Mutations in a minibinder directed at a Planctomycetota nucleotidyl transferase domain

A phenylalanine on a helix, flanked by acidic side chains and a partly polar loop, distinguished the binding site of the target, a polymerase nucleotidyl transferase domain-containing protein from Planctomycetota. Binding was never measured, and all structures and outcomes described here were computed predictions.

The target sequence was: MPPLTEYKLLPEGVCTLTLAQVERLFGSFQRSDRRVKLYQQLSEYVTELRQAKLNVSLIVNGSFVMPAVDDPEDIDLILVLPRDWDSQADVRPFEYNLLSKRAIKRKYGFDVFVVRDGSPEEREWIAFFTQINVKWCQPPHDLPIDCKKGLVRITL

The starting design, a 92-residue minibinder, was: MSKGEEVFEEFRKYFKAIKEKGGSLIKEAKDYLIKELKKMTLEEIKVFSEFVRDDEDSNQAALMITALIKSNMPKERRQKILKLMAEVEGER

Here is the predicted structure of the unmutated complex.
């Protein structure tokens, strides 16, 4: 894991972690079981993607990847498809729900944003989640208004 | 309806479409939002911020507005708006 900044944030950029590292760093008990439950849901989704052998990656975002936040509300995911992705060739019919925003939200509670590797949409969503929600710029967190954070990639 | 609410409702149409179908804000939507946010009074921005705060997807809405402001406004104006949005969050 890269060292945290002076604001206890991941440094700007996308770092690659294993699912085990994500559990240890973000998915353990932290004044409540909220992070444990969120990690369990993430782990289930990752497991299904791996079992389907989909050549994709996930970028994990939001307050879940901010270690100082005790009770993140949600996990937000960027699902990154290969540049040459072809849904008809790369996905069996029963696997369509693994890429469906509505099905993922219903089953796991995640908001997922599907993009292609190297696309403008990928860059926009990464830039979007690199920013700090202004609510963390108030007491007790008091982050600078222009503060930025890093994100976490999980390769499948 | 107030100007703050009107601008938020227009933003929400584009934001909801992106969440449901993918993609990004089109140039016309970005230009509209930046133009309106630049000329709105602080009272109108406070109302706008209250709708952002109270939206069921408030975290993502706030981040999208923040990205637009940071990329398209002078530092002084963006800091005024972002500080006001943060203050509205503290009133929750």
């Amino acid at each position: 894991m890269p060292p945290l900044t002076e604001y206890k944030l991941l440094p700007e950029g996308v770092c690659t972690l294993t699912l085990a590292q994500v559990e240890r760093l973000f998915g353990s008990f932290q004044r409540s079981d909220r992070r444990v439950k969120l990690y369990q849901q993430l782990s289930e989704y990752v497991t299904e993607l791996r079992q389907a052998k989909l050549n994709v990656s996930l970028i994990v975002n939001g307050s879940f990847v901010m270690p100082a936040v005790d009770d993140p509300e949600d996990i937000d995911l960027i699902l990154v498809l290969p540049r040459d992705w072809d849904s008809q060739a790369d996905v069996r019919p029963f696997e369509y729900n693994l890429l469906s925003k509505r099905a993922i939200k219903r089953k796991y509670g995640f908001d997922v944003f599907v993009v292609r590797d190297g696309s403008p949409e990928e860059r926009e969503w990464i830039a979007f989640f690199t920013q700090i929600n202004v609510k963390w710029c108030q007491p007790p967190h008091d982050l600078p208004i222009d503060c930025k954070k890093g994100l976490v990639r999980i390769t499948l | 309806m107030s100007k703050g609410e009107e601008v938020f409702e227009e933003f929400r149409k584009y934001f909801k479409a992106i969440k449901e179908k993918g993609g990004s804000l089109i140039k016309e939507a970005k230009d509209y939002l930046i133009k309106e946010l630049k000329k709105m009074t602080l009272e109108e921005i406070k109302v706008f911020s209250e709708f952002v705060r109270d939206d069921e997807d408030s975290n993502q809405a706030a981040l999208m507005i923040t990205a637009l402001i940071k990329s398209n406004m002078p530092k002084e104006r963006r800091q005024k708006i972002l500080k006001l949005m943060a203050e509205v969050e503290g009133e929750r």

From the binder's fourth helix, Leu63 and Met64 met the target's Phe128, while Gln60 hydrogen-bonded to its Asp76 and Asp111. The fifth helix laid Leu82, Ala86 and Glu89 along the target's Val134, Lys135, Gln138 and Ile145. Every mutation was made in the binder, and each mutant was compared with the template, meaning the best design up to that point.

The first mutant combined Leu63 to Ala, Met64 to Phe and Thr66 to Arg, and was far inferior by the score. Leu63 had lain against the target's Phe128, Phe129, Gln131 and Asn133, and Met64 against Phe128, whereas Thr66 only grazed the surface. The mutant could not be placed reliably, so its contacts were unknown. Shortening the leucine may have removed important packing, although either larger neighbour could also have interfered.

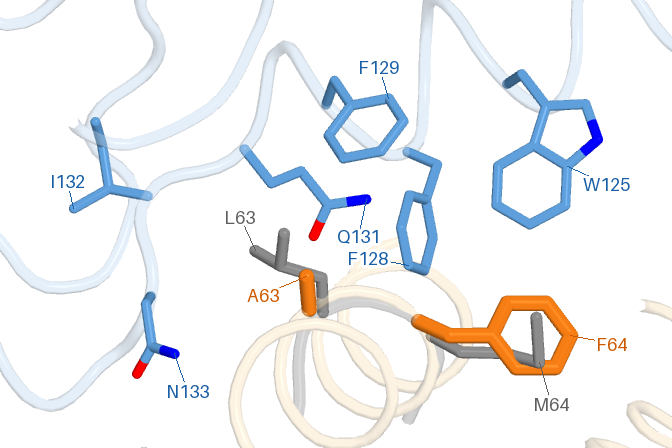
Leu63 to Ala and Met64 to Phe are overlaid on the earlier design's pose, with old side chains gray, new ones orange, and target residues including Phe128 and Phe129 blue. Throughout, dashed lines are the polar contacts of just the one model drawn; the description keeps to bonds found in a majority of the models.

Lys30 to Arg with Ala86 to Gly gave an inferior design. Lys30 had formed a salt bridge with the target's Glu124, and Ala86 had rested on Val134 and Gln138. No dependable pose emerged. Arginine preserves the charge, while glycine removes a methyl group and tends to loosen helices, making it the likelier, though unproven, cause.

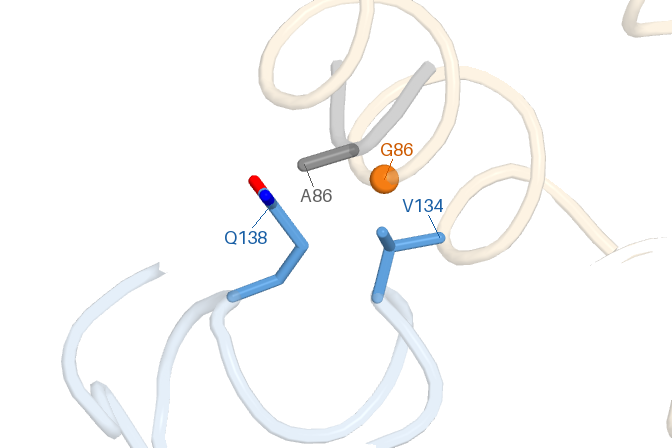
Ala86 to Gly is shown beside the target's Val134 and Gln138.

A mutant carrying Ala61 to Met, Ala62 to Val and Gln79 to Arg was far superior by the score. Val62 packed against the target's Asn133, which alanine had scarcely reached, and Arg79 turned a marginal contact with Asp146 into a salt bridge. Met61 made no persistent contact. Elsewhere, the binder's Ile26 and Ala67 gained packing on the target's Phe128. Closer fit and complementary charge plausibly both helped, and all three mutations passed into the new template.

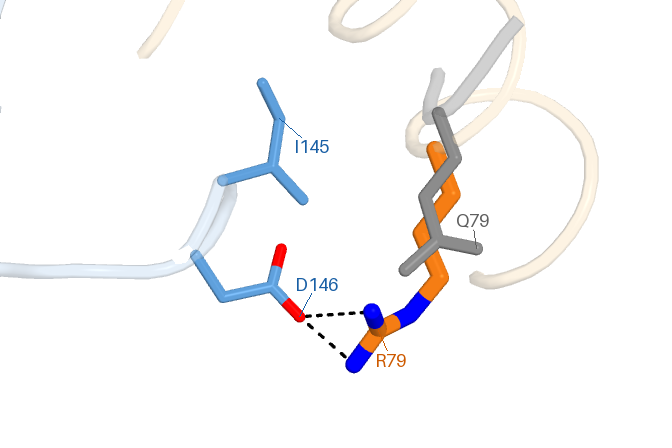
Gln79 to Arg is shown with the target's Ile145 and Asp146.

Val62 to Ile, Glu89 to Met and Gly90 to Ala together left the score essentially level. Ile62 and Met89 kept their respective contacts with the target's Asn133 and Lys135, and both added Val134, while Ala90 settled against Lys135 and Gln138. The extra nonpolar contact brought no net benefit, and the template was retained.

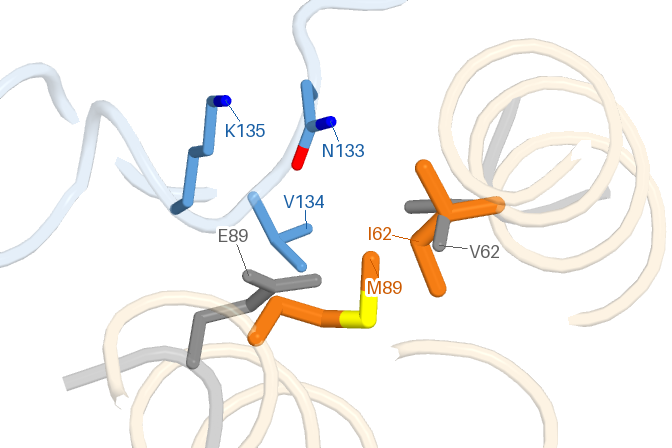
Glu89 to Met and Val62 to Ile appear with the target's Asn133, Val134 and Lys135.

Pairing Asp57 to Asn with Lys83 to Met proved inferior. Neither side chain at position 57 engaged the target steadily. Met83 packed on the target's Ile145, which lysine had only brushed, and the backbone of the binder's Ala86 gained a hydrogen bond to Gln138. These contacts did not explain the decline.

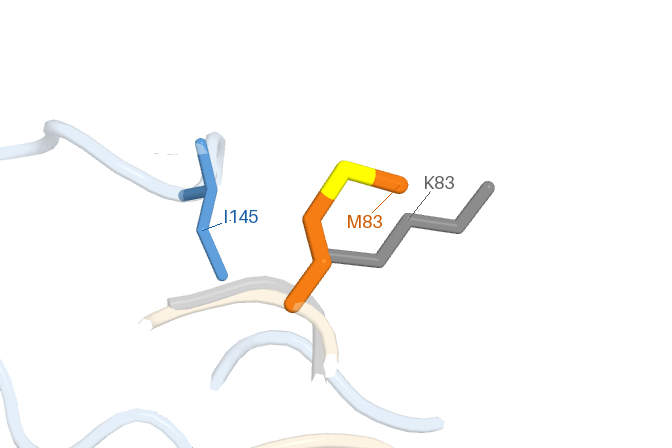
Lys83 to Met is shown next to the target's Ile145.

With Leu63 to Val and Met85 to Gln, the design was markedly inferior. Valine still touched the target's Gln131 and Asn133 but no longer reached Phe129 or Ile132, and position 85 remained at the fringe of Val134. The binder's Lys70 also lost its hold on the target's Asp146. A shorter, beta-branched side chain probably filled the space at position 63 less well, though its effect was not isolated.

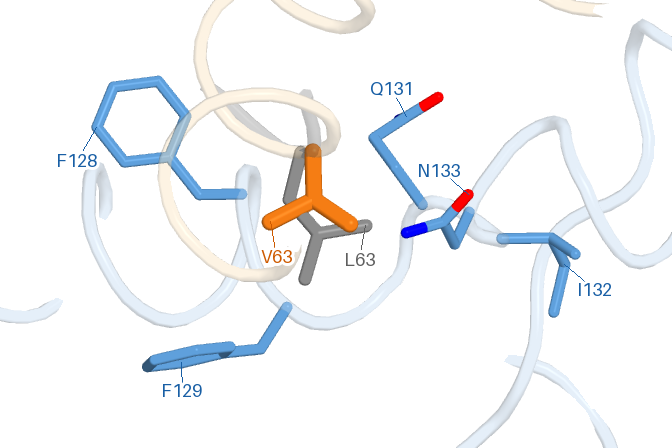
Leu63 to Val is shown among the target's Phe128, Phe129, Gln131, Ile132 and Asn133.

Gln60 to Ser, Arg79 to Leu and Glu87 to Gln produced a mutant far inferior to the template. Serine lost the hydrogen bonds to the target's Asp76 and Asp111, along with packing on Phe113. Leu79 exchanged the Asp146 salt bridge for contact with Ile145, and position 87 lost a faint contact with Gln138. Depriving these target carboxylates of their partners was a likely cost.

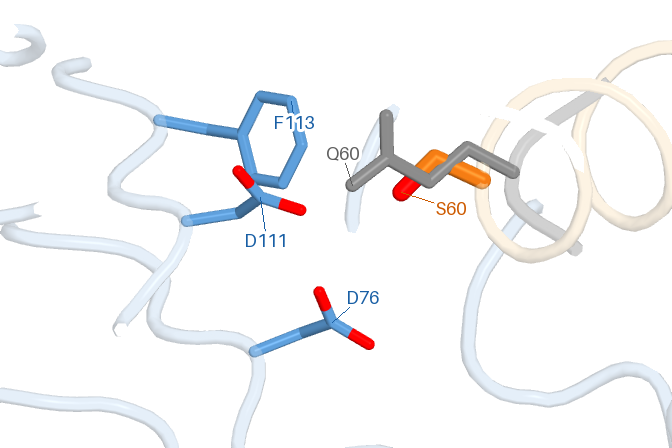
Gln60 to Ser appears with the target's Asp76, Asp111 and Phe113.

The combination of Val62 to Arg, Leu63 to Phe and Met64 to Trp was greatly inferior by the score. In the template, these consecutive residues had covered target side chains from Trp125 to Asn133. The mutant's position was uncertain, but enlarging all three may have kept the helix from seating.

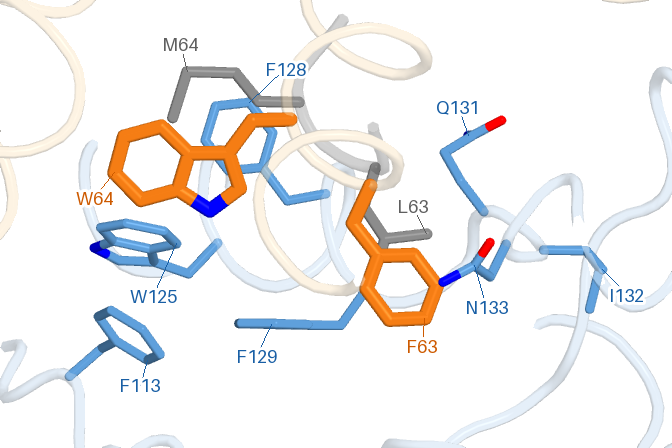
Leu63 to Phe and Met64 to Trp are shown with target residues including Trp125, Phe128 and Phe129.

Met64 to Leu with Leu82 to Phe was also far inferior. Met64 had lain against the target's Trp125 and Phe128, and Leu82 against Ile145; no trustworthy arrangement was found for their replacements. Both mutations preserved hydrophobic character, which suggested that shape mattered at one or both positions.

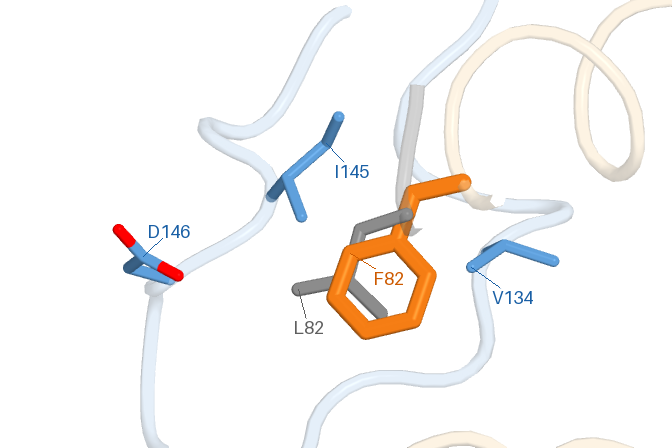
Leu82 to Phe is shown near the target's Val134, Ile145 and Asp146.

Leu63 to Phe, Lys83 to His and Glu89 to Ala yielded a much inferior mutant. Leu63 had fitted between the target's Phe129 and the adjoining loop, Glu89 had leaned on Lys135, and Lys83 had been peripheral. Without a reliable pose, crowding by the rigid ring at position 63 remained only a conjecture.

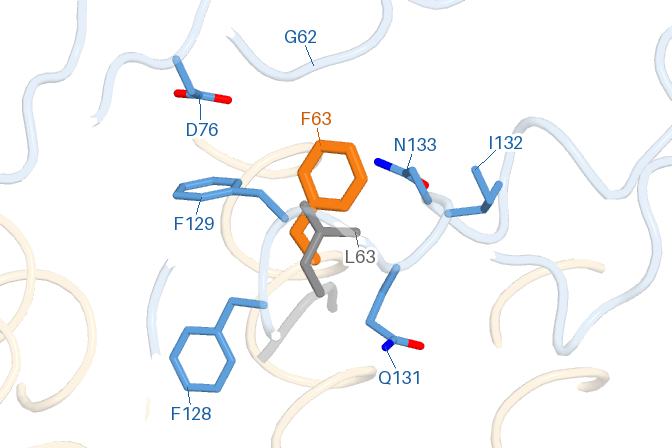
Leu63 to Phe appears among target residues including Phe128, Phe129 and Ile132.

When Lys19 to Ser, Leu63 to Glu and Leu82 to Phe were introduced, the result was far inferior. Lys19 had packed on the target's Phe113 and made a backbone hydrogen bond to Lys101, and both leucines had met nonpolar target side chains. The complex could not be modelled with confidence. Burying a carboxylate beside the target's Phe129 would be expected to be costly, although the other mutations may have contributed.

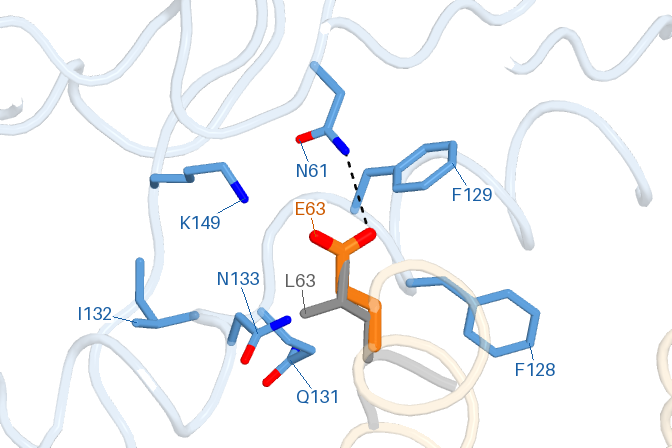
Leu63 to Glu is shown with target residues including Phe128, Phe129 and Asn133.

Val62 to His with Met85 to Gln was inferior by a wide margin. Histidine kept contact with the target's Asn133 and added Val134, much as isoleucine had, while Gln85 hardly met Val134. The contacts offered no clear explanation. Both mutants containing Gln85 fared badly, so an effect on the binder's own fold was possible.

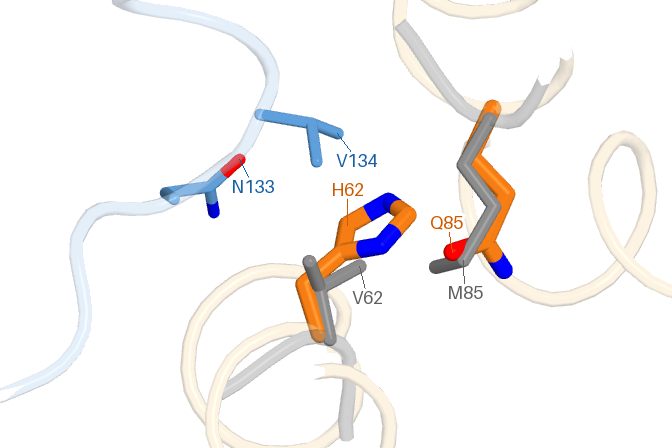
Val62 to His and Met85 to Gln appear beside the target's Asn133 and Val134.

The mutant bearing Ala67 to Tyr and Ala86 to Asn was inferior by the score. Tyrosine retained alanine's contacts with the target's Phe128 and Gln131, reached Ala127, and added hydrogen bonds involving Glu124 and Gln131. Asn86 stayed against Val134 and Gln138. However, the binder's Ile26 and Leu63 lost the target's Phe128 and Phe129, respectively. Those shifts, or a polar amide against Val134, may have outweighed the gains.

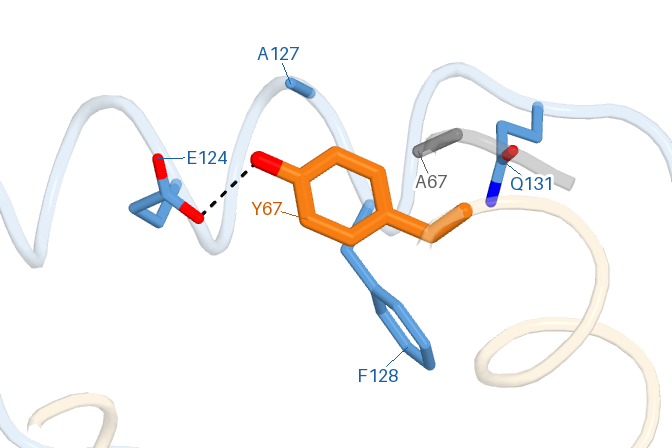
Ala67 to Tyr is shown with the target's Glu124, Ala127, Phe128 and Gln131.

Ala67 to Met with Lys83 to Met was superior by the score, and both entered the template. Met67 packed on the target's Phe128, giving up Gln131, and Met83 on Ile145. The binder's Asn59 gained hydrogen bonds to the target's Glu73 and Lys135, while the binder's Ile18 and Ile26 lost packing contacts. Flexible methionines plausibly suited the two nonpolar surfaces. Since Met83 had also appeared in an inferior mutant, the difference presumably lay in its partner: Met67 helping, Asn57 hurting, or both.

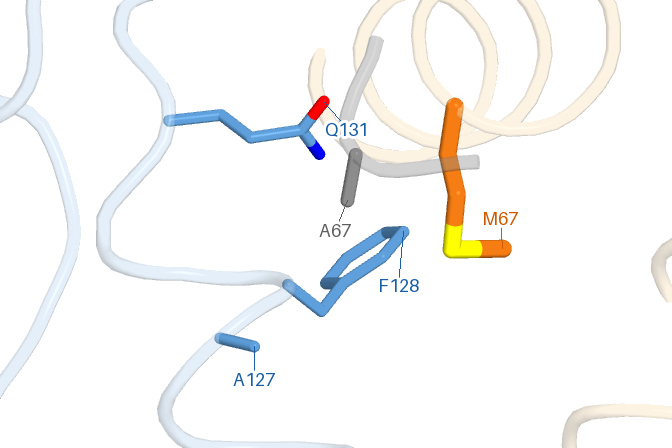
Ala67 to Met is shown with the target's Ala127, Phe128 and Gln131.

Against this template, Thr66 to His with Leu82 to Phe was far inferior. Position 66 stayed at the margin of the interface, while Phe82 met the target's Ile145 in place of Val134. Every mutant containing Phe82 had done very poorly, consistent with an ill-fitting ring, although it was never tested alone.

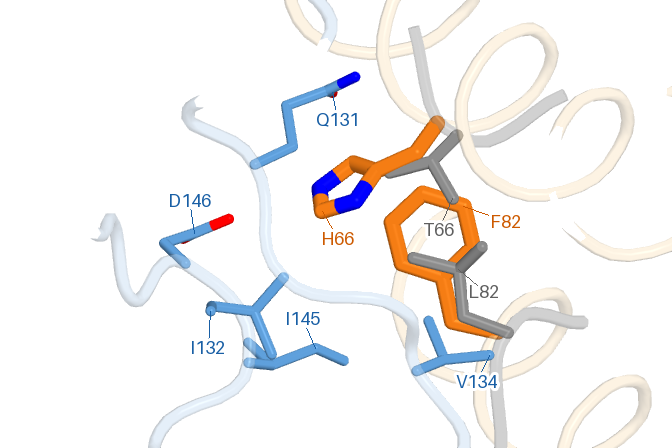
Thr66 to His and Leu82 to Phe appear with target residues including Gln131, Val134 and Ile145.

Leu63 to Val, Leu82 to Gln and Glu89 to Gln made the design greatly inferior. Val63 kept the target's Phe128 and Asn133 but lost both packing and a backbone hydrogen bond with Gln131. Gln82 left Val134 for Ile145 and a hydrogen bond to Asp146, and Gln89 still touched Lys135 but could form no salt bridge. The new contacts apparently failed to offset these losses.

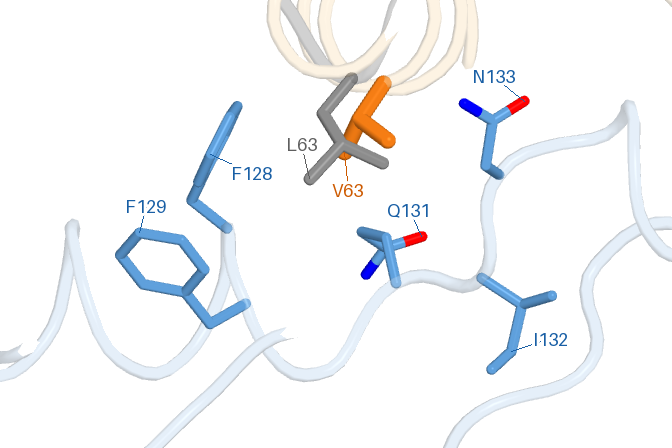
Leu63 to Val is shown among target residues including Phe128, Gln131 and Asn133.

The best design overall carried Ala61 to Met, Ala62 to Val, Ala67 to Met, Gln79 to Arg and Lys83 to Met. It was far superior to the start by the score, and its interface was predicted with confidence.

Its sequence was: MSKGEEVFEEFRKYFKAIKEKGGSLIKEAKDYLIKELKKMTLEEIKVFSEFVRDDEDSNQMVLMITMLIKSNMPKERRRKILMLMAEVEGER

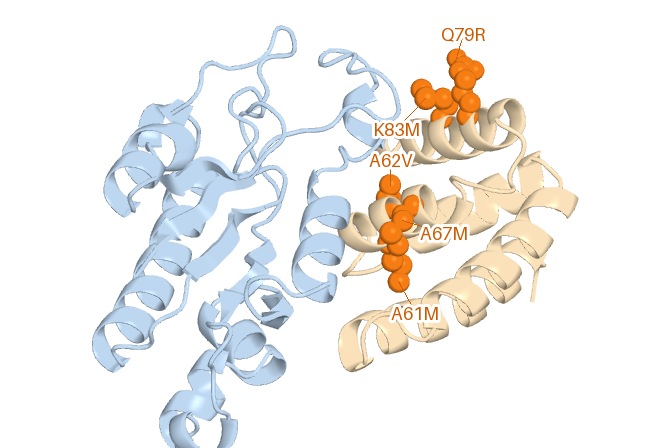
The whole final complex is shown with the target pale blue, the binder pale orange, and side chains that differ from the start as orange spheres.

The predictions favored a binder with a closely fitted nonpolar centre: Leu63, Met64 and Met67 around the target's Phe128, and a modest side chain such as Val62 on Asn133. On the fifth helix, Leu82 and the small Ala86 covered the target's Val134, while Met83 and Arg79 lay on Ile145. Polar partners surrounded this packing. The binder's Asn59 hydrogen-bonded to the target's Glu73, Asp74, Asn133 and Lys135, and the longer amide of its Gln60 reached the target's Asp76 and Asp111. Salt bridges joined the binder's Lys19, Arg78 and Glu89 to the target's Asp111, Asp146 and Lys135, respectively, with Arg78 holding the partner earlier seen with Arg79.

Because mutations always came in groups, the cautions were inferences. The predictions disfavored every mutant that replaced Leu63 or Leu82, as well as those with Ser60, His or Arg at 62, Phe, Trp or Leu at 64, Gln85, or Gly or Asn at 86. Added contacts alone did not ensure improvement. The favored designs kept both leucines and the partners of the target's carboxylates, and extended the packing with modest or flexible side chains rather than aromatic rings.